# Editing an antibody Fv against a small hydrophilic Streptomyces protein

The starting design is an antibody Fv that sits against the helices of a small hydrophilic protein from an unclassified Streptomyces, mostly through its heavy chain (HC), with a little help from the light chain (LC). Every structure and binding effect here comes from computation, not experiment.

Target: MTMGDEAAQQRKESEQRLLKAEHEVLGRENDLKDALRGDDPEAITRFRERLGEARRGLRNARGALER

Starting Fv: VH: EVQLQQSGAELVKPGASVKLSCKASGYTFTNYYMHWVKQRPGQGLEWIGLILPGFDDAYYNEKFKTRATLTVDKSSSTAYMQLSSLTSEDSAVYYCARVNLLGTLRVMDVWGTGTTVTVSS VL: QIVLTQSPALMAASPGEKVTITCSVSSSVDDGSVHWYQQKSETSPKPWIYGTSNLASGVPIRFSGSGSGTSYSLTISSLEAEDAATYYCQQRDLKLSTFGGGTKLEIK

This is the structural model for those sequences.
Amino acid sequence: MTMGDEAAQQRKESEQRLLKAEHEVLGRENDLKDALRGDDPEAITRFRERLGEARRGLRNARGALER
Amino acid sequence: EVQLQQSGAELVKPGASVKLSCKASGYTFTNYYMHWVKQRPGQGLEWIGLILPGFDDAYYNEKFKTRATLTVDKSSSTAYMQLSSLTSEDSAVYYCARVNLLGTLRVMDVWGTGTTVTVSS
Amino acid sequence: QIVLTQSPALMAASPGEKVTITCSVSSSVDDGSVHWYQQKSETSPKPWIYGTSNLASGVPIRFSGSGSGTSYSLTISSLEAEDAATYYCQQRDLKLSTFGGGTKLEIK
């Protein structure tokens, strides 16, 4: 395995982590939408927090890809 | 050249199902969401749902959630939308459109050619 | 649920006039922005302005976009005949799930 092969593999892994992070944000956005639809204050608070966590994870995954 | 080529027009009866296809070319299929959008004659755009190729998850507008099913075939870079229990309200043009996952923009940057579905007795 | 309200629904203007169409968003969540699409008769929509103010490839510089929060606009500084089309706004957040009702722009 060459240095070029290692860099290509690391980029592919970083792209996969980014795709997973995007998928997580999408799921939490859907959860929050459902909670708002049901007008459940406890669920709304919970999924706002989880969405925030997912968005931070997305920022981290995007930052790692850009490095 | 990036293209989304959609299947041909469908003439179907009320109560039937239809499965529309959207074949992608010119880009890495798994790096983009695939969205589906409905447009009735003389009406605006209505979002149906999205799927991320590579994951078995699709997300739907609640209006369509019980009747629409989004799938992909990664080996042929083709997205599908099946719509069941058709009524005259489903007569429309249906578009597929992609959104880049690796960029920061969530714009539908390439749209398919559209498939006209006509539901009549 | 986020509702995008476009105004006006229909308008006509003469070549050379300045045209502004608006998109109001019922509520803002996090980092809000809108995209605009142009659709001509019998064709698919095309991305026109993205991220509120960025012109898509090939879009003439007479087009501009602006706004923030719950109020956004698309402006044509000097209308040309080929600008006749329907323009749709779409909010990026909440899964790109809603479009405005459209503004049909006709040439007098």
């Amino acid at each position: 395995m060459t240095m070029g092969d290692e860099a290509a593999q690391q980029r592919k892994e970083s792209e996969q982590r980014l795709l997973k992070a995007e998928h997580e944000v999408l799921g939490r956005e859907n959860d929050l939408k459902d909670a708002l639809r049901g007008d459940d204050p406890e669920a709304i608070t919970r999924f706002r927090e989880r969405l925030g966590e997912a968005r931070r994870g997305l920022r981290n995954a995007r930052g790692a890809l850009e490095r | 050249e990036v293209q989304l080529q959609q299947s041909g027009a469908e003439l179907v009866k009320p109560g039937a199902s239809v499965k529309l296809s959207c074949k992608a070319s010119g880009y890495t299929f798994t790096n983009y969401y695939m969205h589906w959008v409905k447009q009735r004659p003389g009406q605006g755009l209505e979002w149906i749902g999205l799927i991320l190729p590579g994951f078995d998850d699709a997300y739907y507008n609640e209006k369509f959630k019980t009747r629409a099913t989004l799938t992909v075939d990664k080996s042929s870079s083709t997205a599908y939308m099946q719509l069941s229990s058709l009524t005259s309200e489903d007569s429309a043009v249906y578009y597929c459109a992609r959104v880049n996952l690796l960029g920061t923009l969530r714009v539908m940057d390439v749209w398919g050619t559209g498939t006209t579905v006509t539901v009549s007795s | 649920q986020i509702v995008l309200t476009q105004s006006p629904a229909l308008m006509a203007a003469s070549p050379g006039e300045k045209v502004t169409i608006t998109c109001s968003v019922s509520s803002s969540v996090d980092d809000g922005s809108v995209h605009w699409y142009q659709q001509k008769s019998e064709t698919s929509p095309k991305p026109w302005i993205y991220g509120t103010s960025n012109l898509a490839s090939g879009v003439p510089i007479r087009f501009s976009g602006s706004g923030s929060g719950t109020s956004y606009s698309l402006t044509i500084s000097s209308l040309e005949a080929e600008d006749a089309a329907t323009y749709y706004c779409q909010q990026r957040d909440l899964k790109l799930s809603t479009f405005g009702g459209g503004t049909k722009l006709e040439i007098k």

Numbering is sequential along each chain, and residues without an HC or LC label belong to the target. CDR-H2 lies along Leu19, His23 and Leu26, while CDR-H3 covers Glu15, Leu18, Leu19 and Glu22 and reaches Arg62. Each round edits the template, meaning the best design so far.

## Round 1: HC L101F

HC Leu101, in CDR-H3, rests against Leu19 and Glu22. With phenylalanine there, the modelled interaction gets weaker. No reliable pose emerges, but the rigid ring may be too bulky for the space leucine fills.

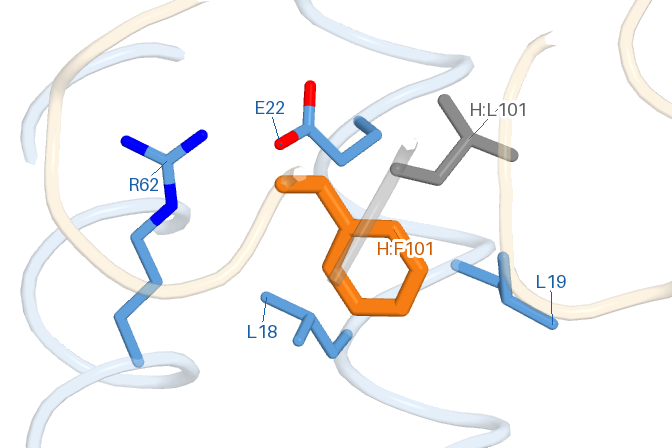
HC L101F beside Leu18, Leu19, Glu22 and Arg62, with the old side chain gray, the new one orange and target residues blue. Throughout, dashed lines are the polar contacts of just the one model drawn; the discussion ignores those that don't recur across predictions.

## Round 2: HC F55E, HC L102A, LC K95I

HC Phe55 in CDR-H2 covers Leu19, Lys20 and His23. HC Leu102 in CDR-H3 contacts Glu15, Leu18 and Leu19, and LC Lys95 in CDR-L3 only grazes Lys33. The variant is predicted to bind worse. Its placement is uncertain, though stripping hydrophobic cover from Leu19 is a plausible cause.

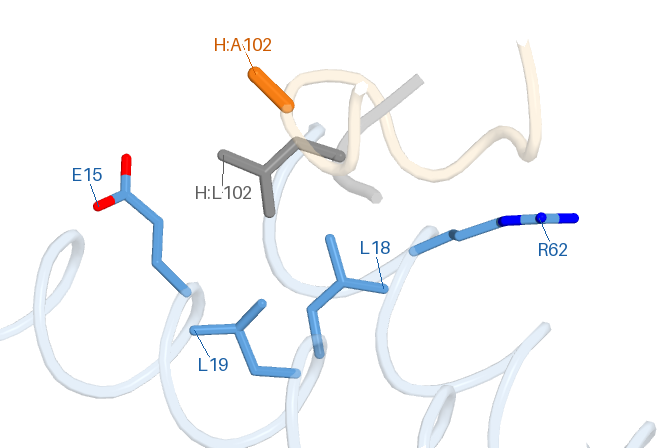
HC L102A with Glu15, Leu18, Leu19 and Arg62.

## Round 3: HC T104H

HC Thr104, in CDR-H3, leans on Arg62. Histidine leaves predicted binding about the same, so the template stays. A hydrogen bond to Glu66 replaces the Arg62 contact, apparently an even trade.

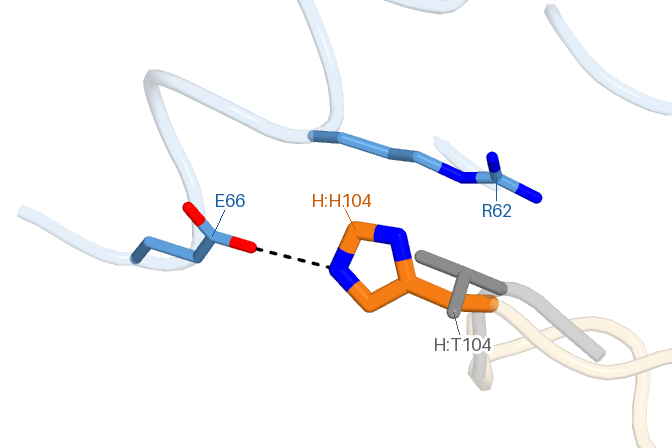
HC T104H near Arg62 and Glu66.

## Round 4: HC L102V

Besides covering Glu15, Leu18 and Leu19, HC Leu102 hydrogen-bonds to Arg62 through its backbone. The predicted effect of valine is negative. There is no dependable structure to inspect, but a shorter side chain that branches next to the backbone may fit this patch poorly.

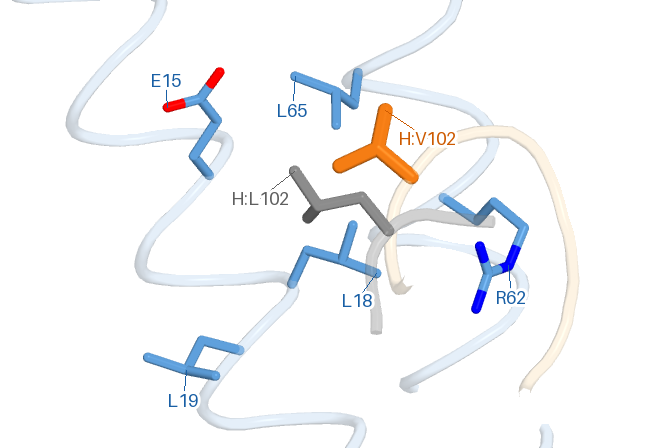
HC L102V among Glu15, Leu18, Leu19, Arg62 and Leu65.

## Round 5: HC F55I, HC D57N, HC T104S

HC Phe55 and HC Asp57 both meet His23, the latter with a hydrogen bond, while HC Thr104 touches Arg62. Together the edits weaken the modelled interaction and leave the pose unresolved. Losing a ring and a negative charge beside His23 could matter, but neither is isolated here.

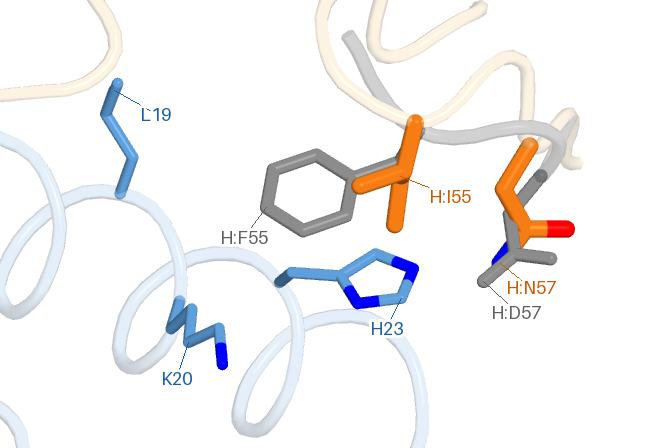
HC F55I and HC D57N laid onto the template's pose, with Leu19, Lys20 and His23.

## Round 6: HC F55A, HC L102G, HC G103D

HC Phe55 and HC Leu102 flank Leu19, and the backbone of HC Gly103 hydrogen-bonds to Arg62. This combination is predicted to bind worse, with no trustworthy placement. It removes much nonpolar surface, and shifting the glycine may also reshape CDR-H3.

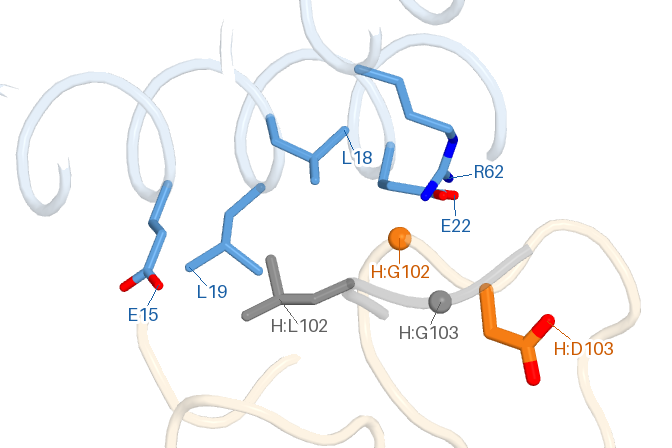
HC L102G and HC G103D laid onto the template's pose, with Glu15, Leu18, Leu19, Glu22 and Arg62.

## Round 7: HC L50K, HC D57E, LC D30E

In CDR-H2, HC Leu50 touches Leu26 and HC Asp57 bonds to His23. In CDR-L1, LC Asp30 forms a salt bridge with Arg55. The predicted effect is negative, and the geometry is unclear. Lysine may bury a charge against Leu26, or the longer acids may overshoot their partners.

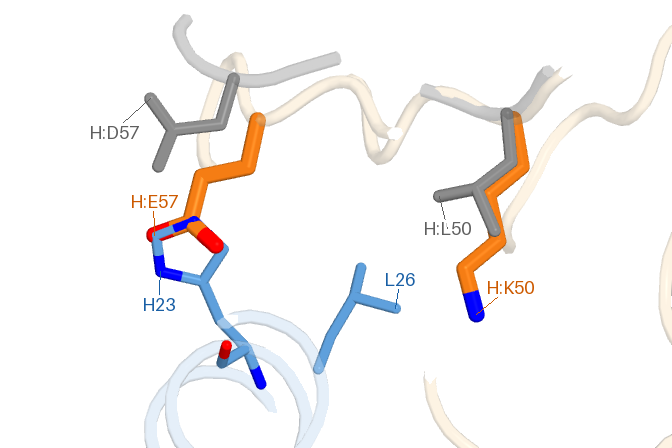
HC D57E and HC L50K laid onto the template's pose, with His23 and Leu26.

## Round 8: HC T30R, HC L52Y, LC D30E

HC Thr30 in CDR-H1 skims Leu19, HC Leu52 in CDR-H2 sits against His23, and LC Asp30 pairs with Arg55. The modelled interaction gets weaker. Without a settled pose, contacts cannot explain why. LC D30E recurs from round 7, but again in company.

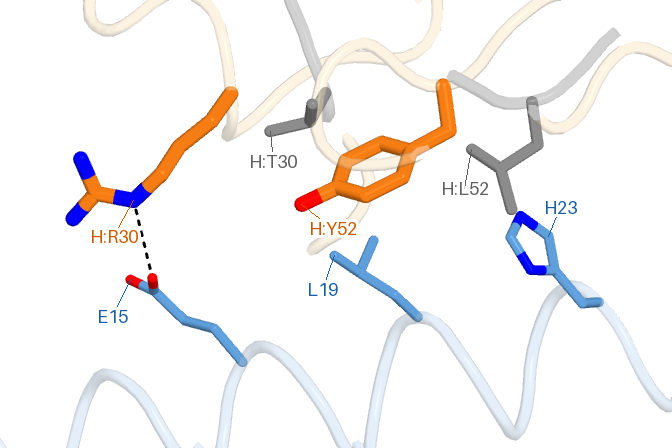
HC L52Y and HC T30R near Glu15, Leu19 and His23.

## Round 9: HC T104W

Tryptophan replaces HC Thr104, the neighbour of Arg62. The Fv is predicted to bind worse and cannot be placed reliably. Since histidine is tolerated, the trouble is probably the size of the indole rather than rings in general.

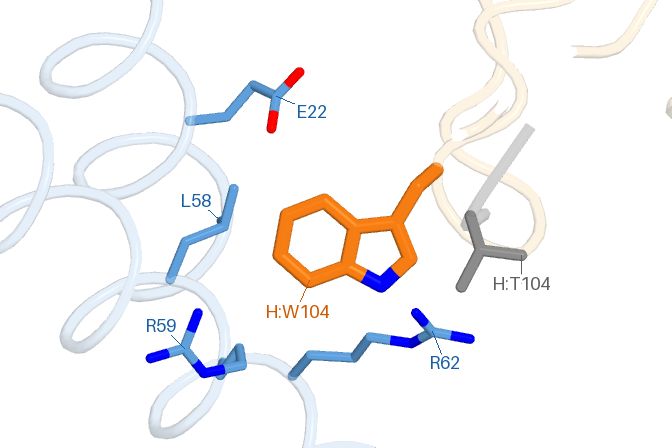
HC T104W with Glu22, Leu58, Arg59 and Arg62.

## Round 10: HC Y59S

HC Tyr59, in CDR-H2, lies across Leu26, Gly27 and Asn30. Serine has a negative predicted effect, and the new contacts are uncertain. Gly27 has no side chain, so it likely leaves a flat spot that a ring can cover and serine cannot.

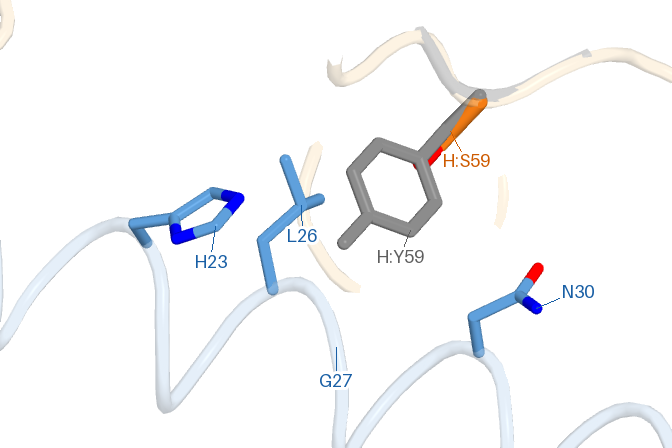
HC Y59S laid onto the template's pose, with His23, Leu26, Gly27 and Asn30.

## Round 11: HC L102I

HC Leu102, on the patch around Leu18 and Leu19, becomes its isomer. The modelled interaction weakens, again without a clear pose. Isoleucine keeps leucine's size but branches like valine, suggesting that shape matters here beyond hydrophobicity.

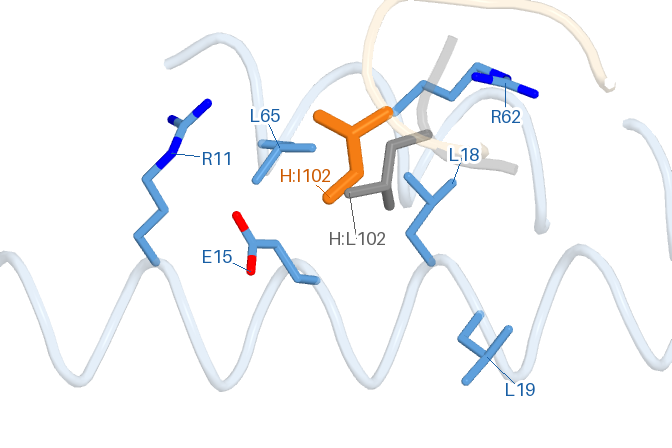
HC L102I among Arg11, Glu15, Leu18, Leu19, Arg62 and Leu65.

## Round 12: HC F55W

HC Phe55 spans Leu19, Lys20 and His23. With tryptophan, the design is predicted to bind worse. The larger ring may be harder to seat on the helix, although the pose is too uncertain to show that.

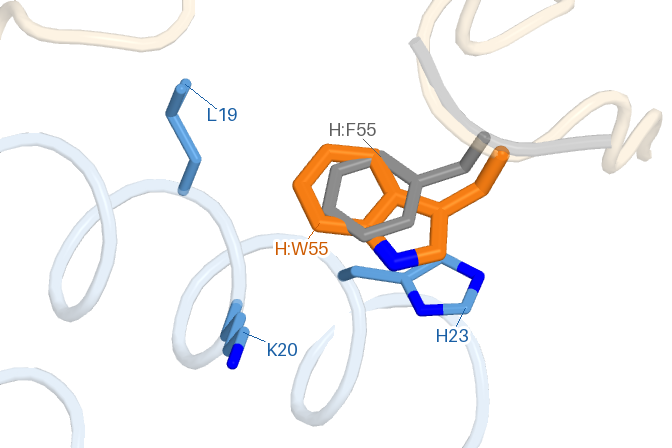
HC F55W beside Leu19, Lys20 and His23.

## Round 13: HC T104E, LC L94K, LC K95Y

HC Thr104 contacts Arg62, while in CDR-L3, LC Leu94 and LC Lys95 just brush Glu29 and Lys33, respectively. The predicted effect is neutral, so the starting design remains the template.

LC Tyr95 settles against Glu29 and framework HC Glu62 gains a salt bridge to Lys33. However, LC Lys94 finds no lasting partner, and HC Glu104 lands near the like charge of Glu66. Gains and costs may cancel.

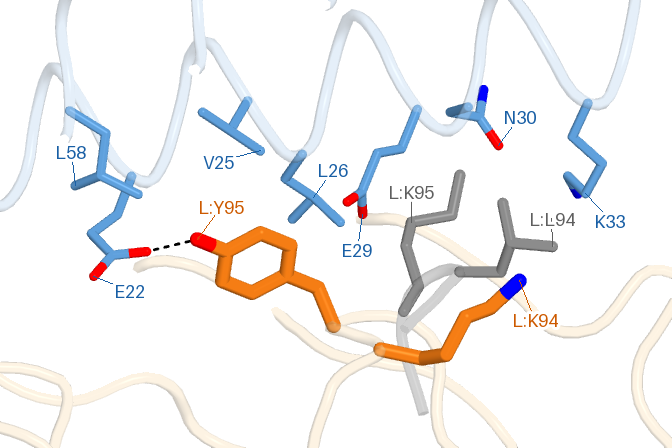
LC K95Y and LC L94K with target residues including Leu26, Glu29, Asn30 and Lys33.

## Round 14: LC K95G

This edit removes the side chain of LC Lys95, which has only a marginal contact with Lys33. The modelled interaction gets far stronger, and the variant becomes the template.

The backbone of LC Gly95 now hydrogen-bonds to Glu29, and LC Leu94 closes onto the same residue. The heavy chain adjusts too: HC Tyr33 in CDR-H1 bonds to Glu22, and HC Leu52 picks up Leu26 as HC Tyr33 and HC Leu50 let it go. Glycine's small size and flexibility probably let CDR-L3 approach the helix. Removing a positive charge near Lys33 seems insufficient as an explanation, since rounds 2 and 13 also replace this lysine, albeit alongside other edits.

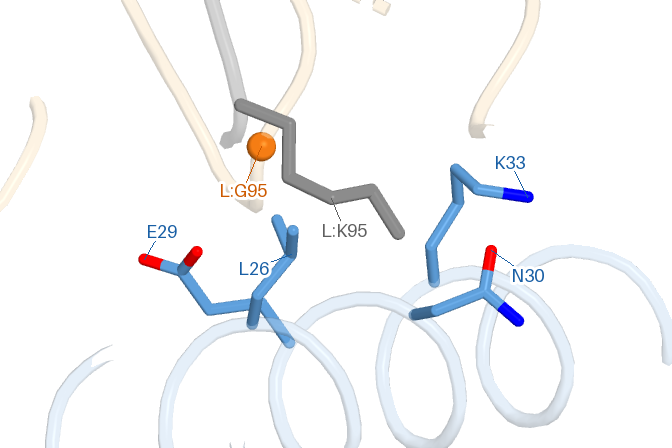
LC K95G with Leu26, Glu29, Asn30 and Lys33.

## Round 15: HC N31S, HC L52Y, HC F55W

In the new template, HC Asn31 in CDR-H1 grazes Leu19, HC Leu52 meets His23 and Leu26, and HC Phe55 covers Leu19, Lys20 and His23. The predicted effect is negative.

HC Ser31 and HC Trp55 keep their predecessors' contacts, but HC Tyr52 loses Leu26, and HC Tyr33 trades its Glu22 bond for contact with Leu26. The larger aromatics may shift the fit, consistent with round 12, though the blame cannot be divided.

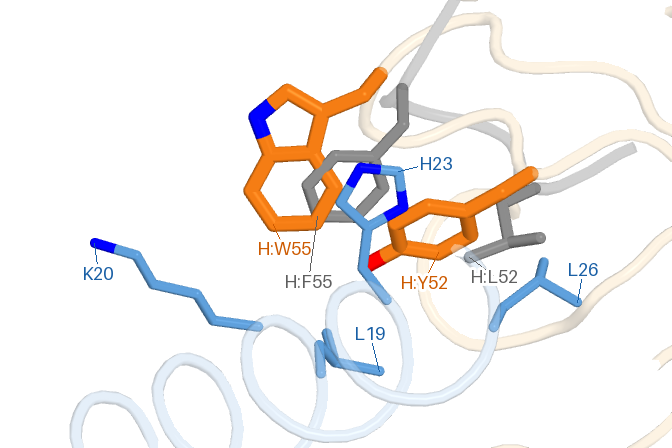
HC F55W and HC L52Y beside Leu19, Lys20, His23 and Leu26.

## Round 16: HC F55L, HC L101I, HC R106K

HC Phe55 lies over Leu19, Lys20 and His23, HC Leu101 touches Leu19 and Glu22, and HC Arg106 in CDR-H3 forms a salt bridge with Glu22 close to the like-charged Arg62. Predicted binding is essentially unchanged, and the edits are not kept.

HC Ile101 and HC Lys106 retain the same partners, plausibly because their chemistry is conserved. HC Leu55 holds only His23, and HC Gly103 loses its Arg62 bond. The contacts do not show what offsets those losses.

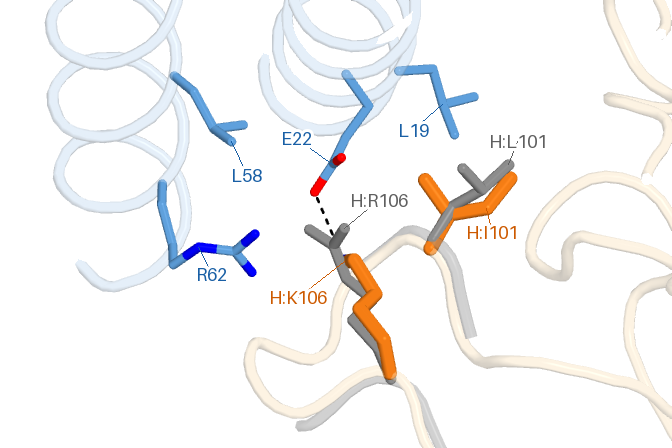
HC L101I and HC R106K with Leu19, Glu22, Leu58 and Arg62.

## Round 17: HC T104L

Leucine replaces HC Thr104 against Arg62. The modelled interaction holds steady, and so does the template. HC Leu104 still touches Arg62, while HC Leu101 slips off Glu22. The threonine hydroxyl appears dispensable.

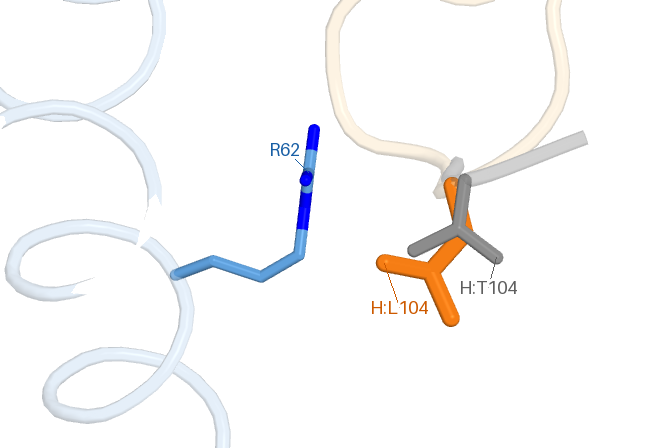
HC T104L next to Arg62.

## Round 18: HC L52F, HC G54A, HC T104L

HC Leu52 contacts His23 and Leu26, its CDR-H2 neighbour HC Gly54 has no consistent partner, and HC Thr104 rests on Arg62. The variant is predicted to bind better and becomes the template.

HC Phe52 spreads across Leu19, Glu22 and His23, HC Ala54 just reaches Leu19, and HC Leu104 stays on Arg62. HC Tyr33 regains Leu26, while HC Asp57 loses its packing against His23 but keeps the hydrogen bond. Because HC T104L alone is neutral, the gain probably involves the CDR-H2 pair, perhaps through fuller coverage of the helix. Their separate shares are unknown.

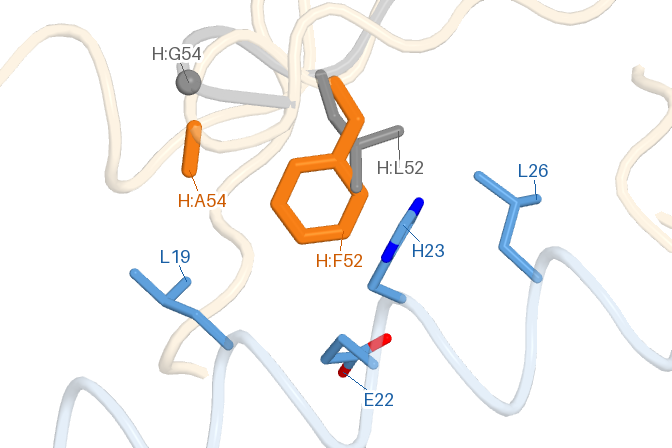
HC L52F and HC G54A with Leu19, Glu22, His23 and Leu26.

## The final design

The best design comes from round 18 and carries LC K95G, HC L52F, HC G54A and HC T104L. It is predicted to bind far better than the start, with moderate confidence in the modelled interface.

Final Fv: VH: EVQLQQSGAELVKPGASVKLSCKASGYTFTNYYMHWVKQRPGQGLEWIGLIFPAFDDAYYNEKFKTRATLTVDKSSSTAYMQLSSLTSEDSAVYYCARVNLLGLLRVMDVWGTGTTVTVSS VL: QIVLTQSPALMAASPGEKVTITCSVSSSVDDGSVHWYQQKSETSPKPWIYGTSNLASGVPIRFSGSGSGTSYSLTISSLEAEDAATYYCQQRDLGLSTFGGGTKLEIK

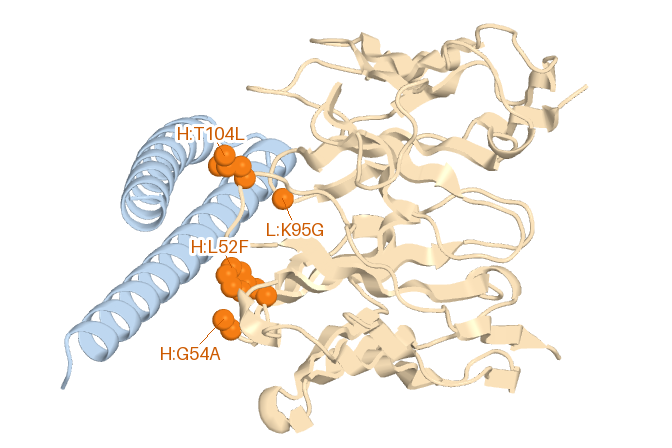
The final complex, with the target pale blue, the binder pale orange and side chains that differ from the start as orange spheres.

## What this target wants

The predictions favor hydrophobic cover along the helix face from Leu18 to Asn30. That means leucine at HC 102, a medium aliphatic residue at HC 101, and rings such as HC Tyr33, HC Phe55 and HC Tyr59, plus HC Phe52 paired with HC Ala54.

Polar partners surround this core in the model: HC Asp57 for His23, a positive charge at HC 106 for Glu22, the CDR-H3 backbone for Arg62, and HC Glu62 for Lys33 and Arg37. The clearest predicted gain comes from glycine at LC 95, whose backbone meets Glu29. In the final model, LC Arg92 also pairs with Glu29, while LC Leu94 and LC Leu96 lie against Lys33.

The predictions disfavor valine or isoleucine at HC 102, phenylalanine at HC 101, serine at HC 59, and tryptophan at HC 55 or HC 104. Histidine or leucine at HC 104 is tolerated but offers no predicted gain alone.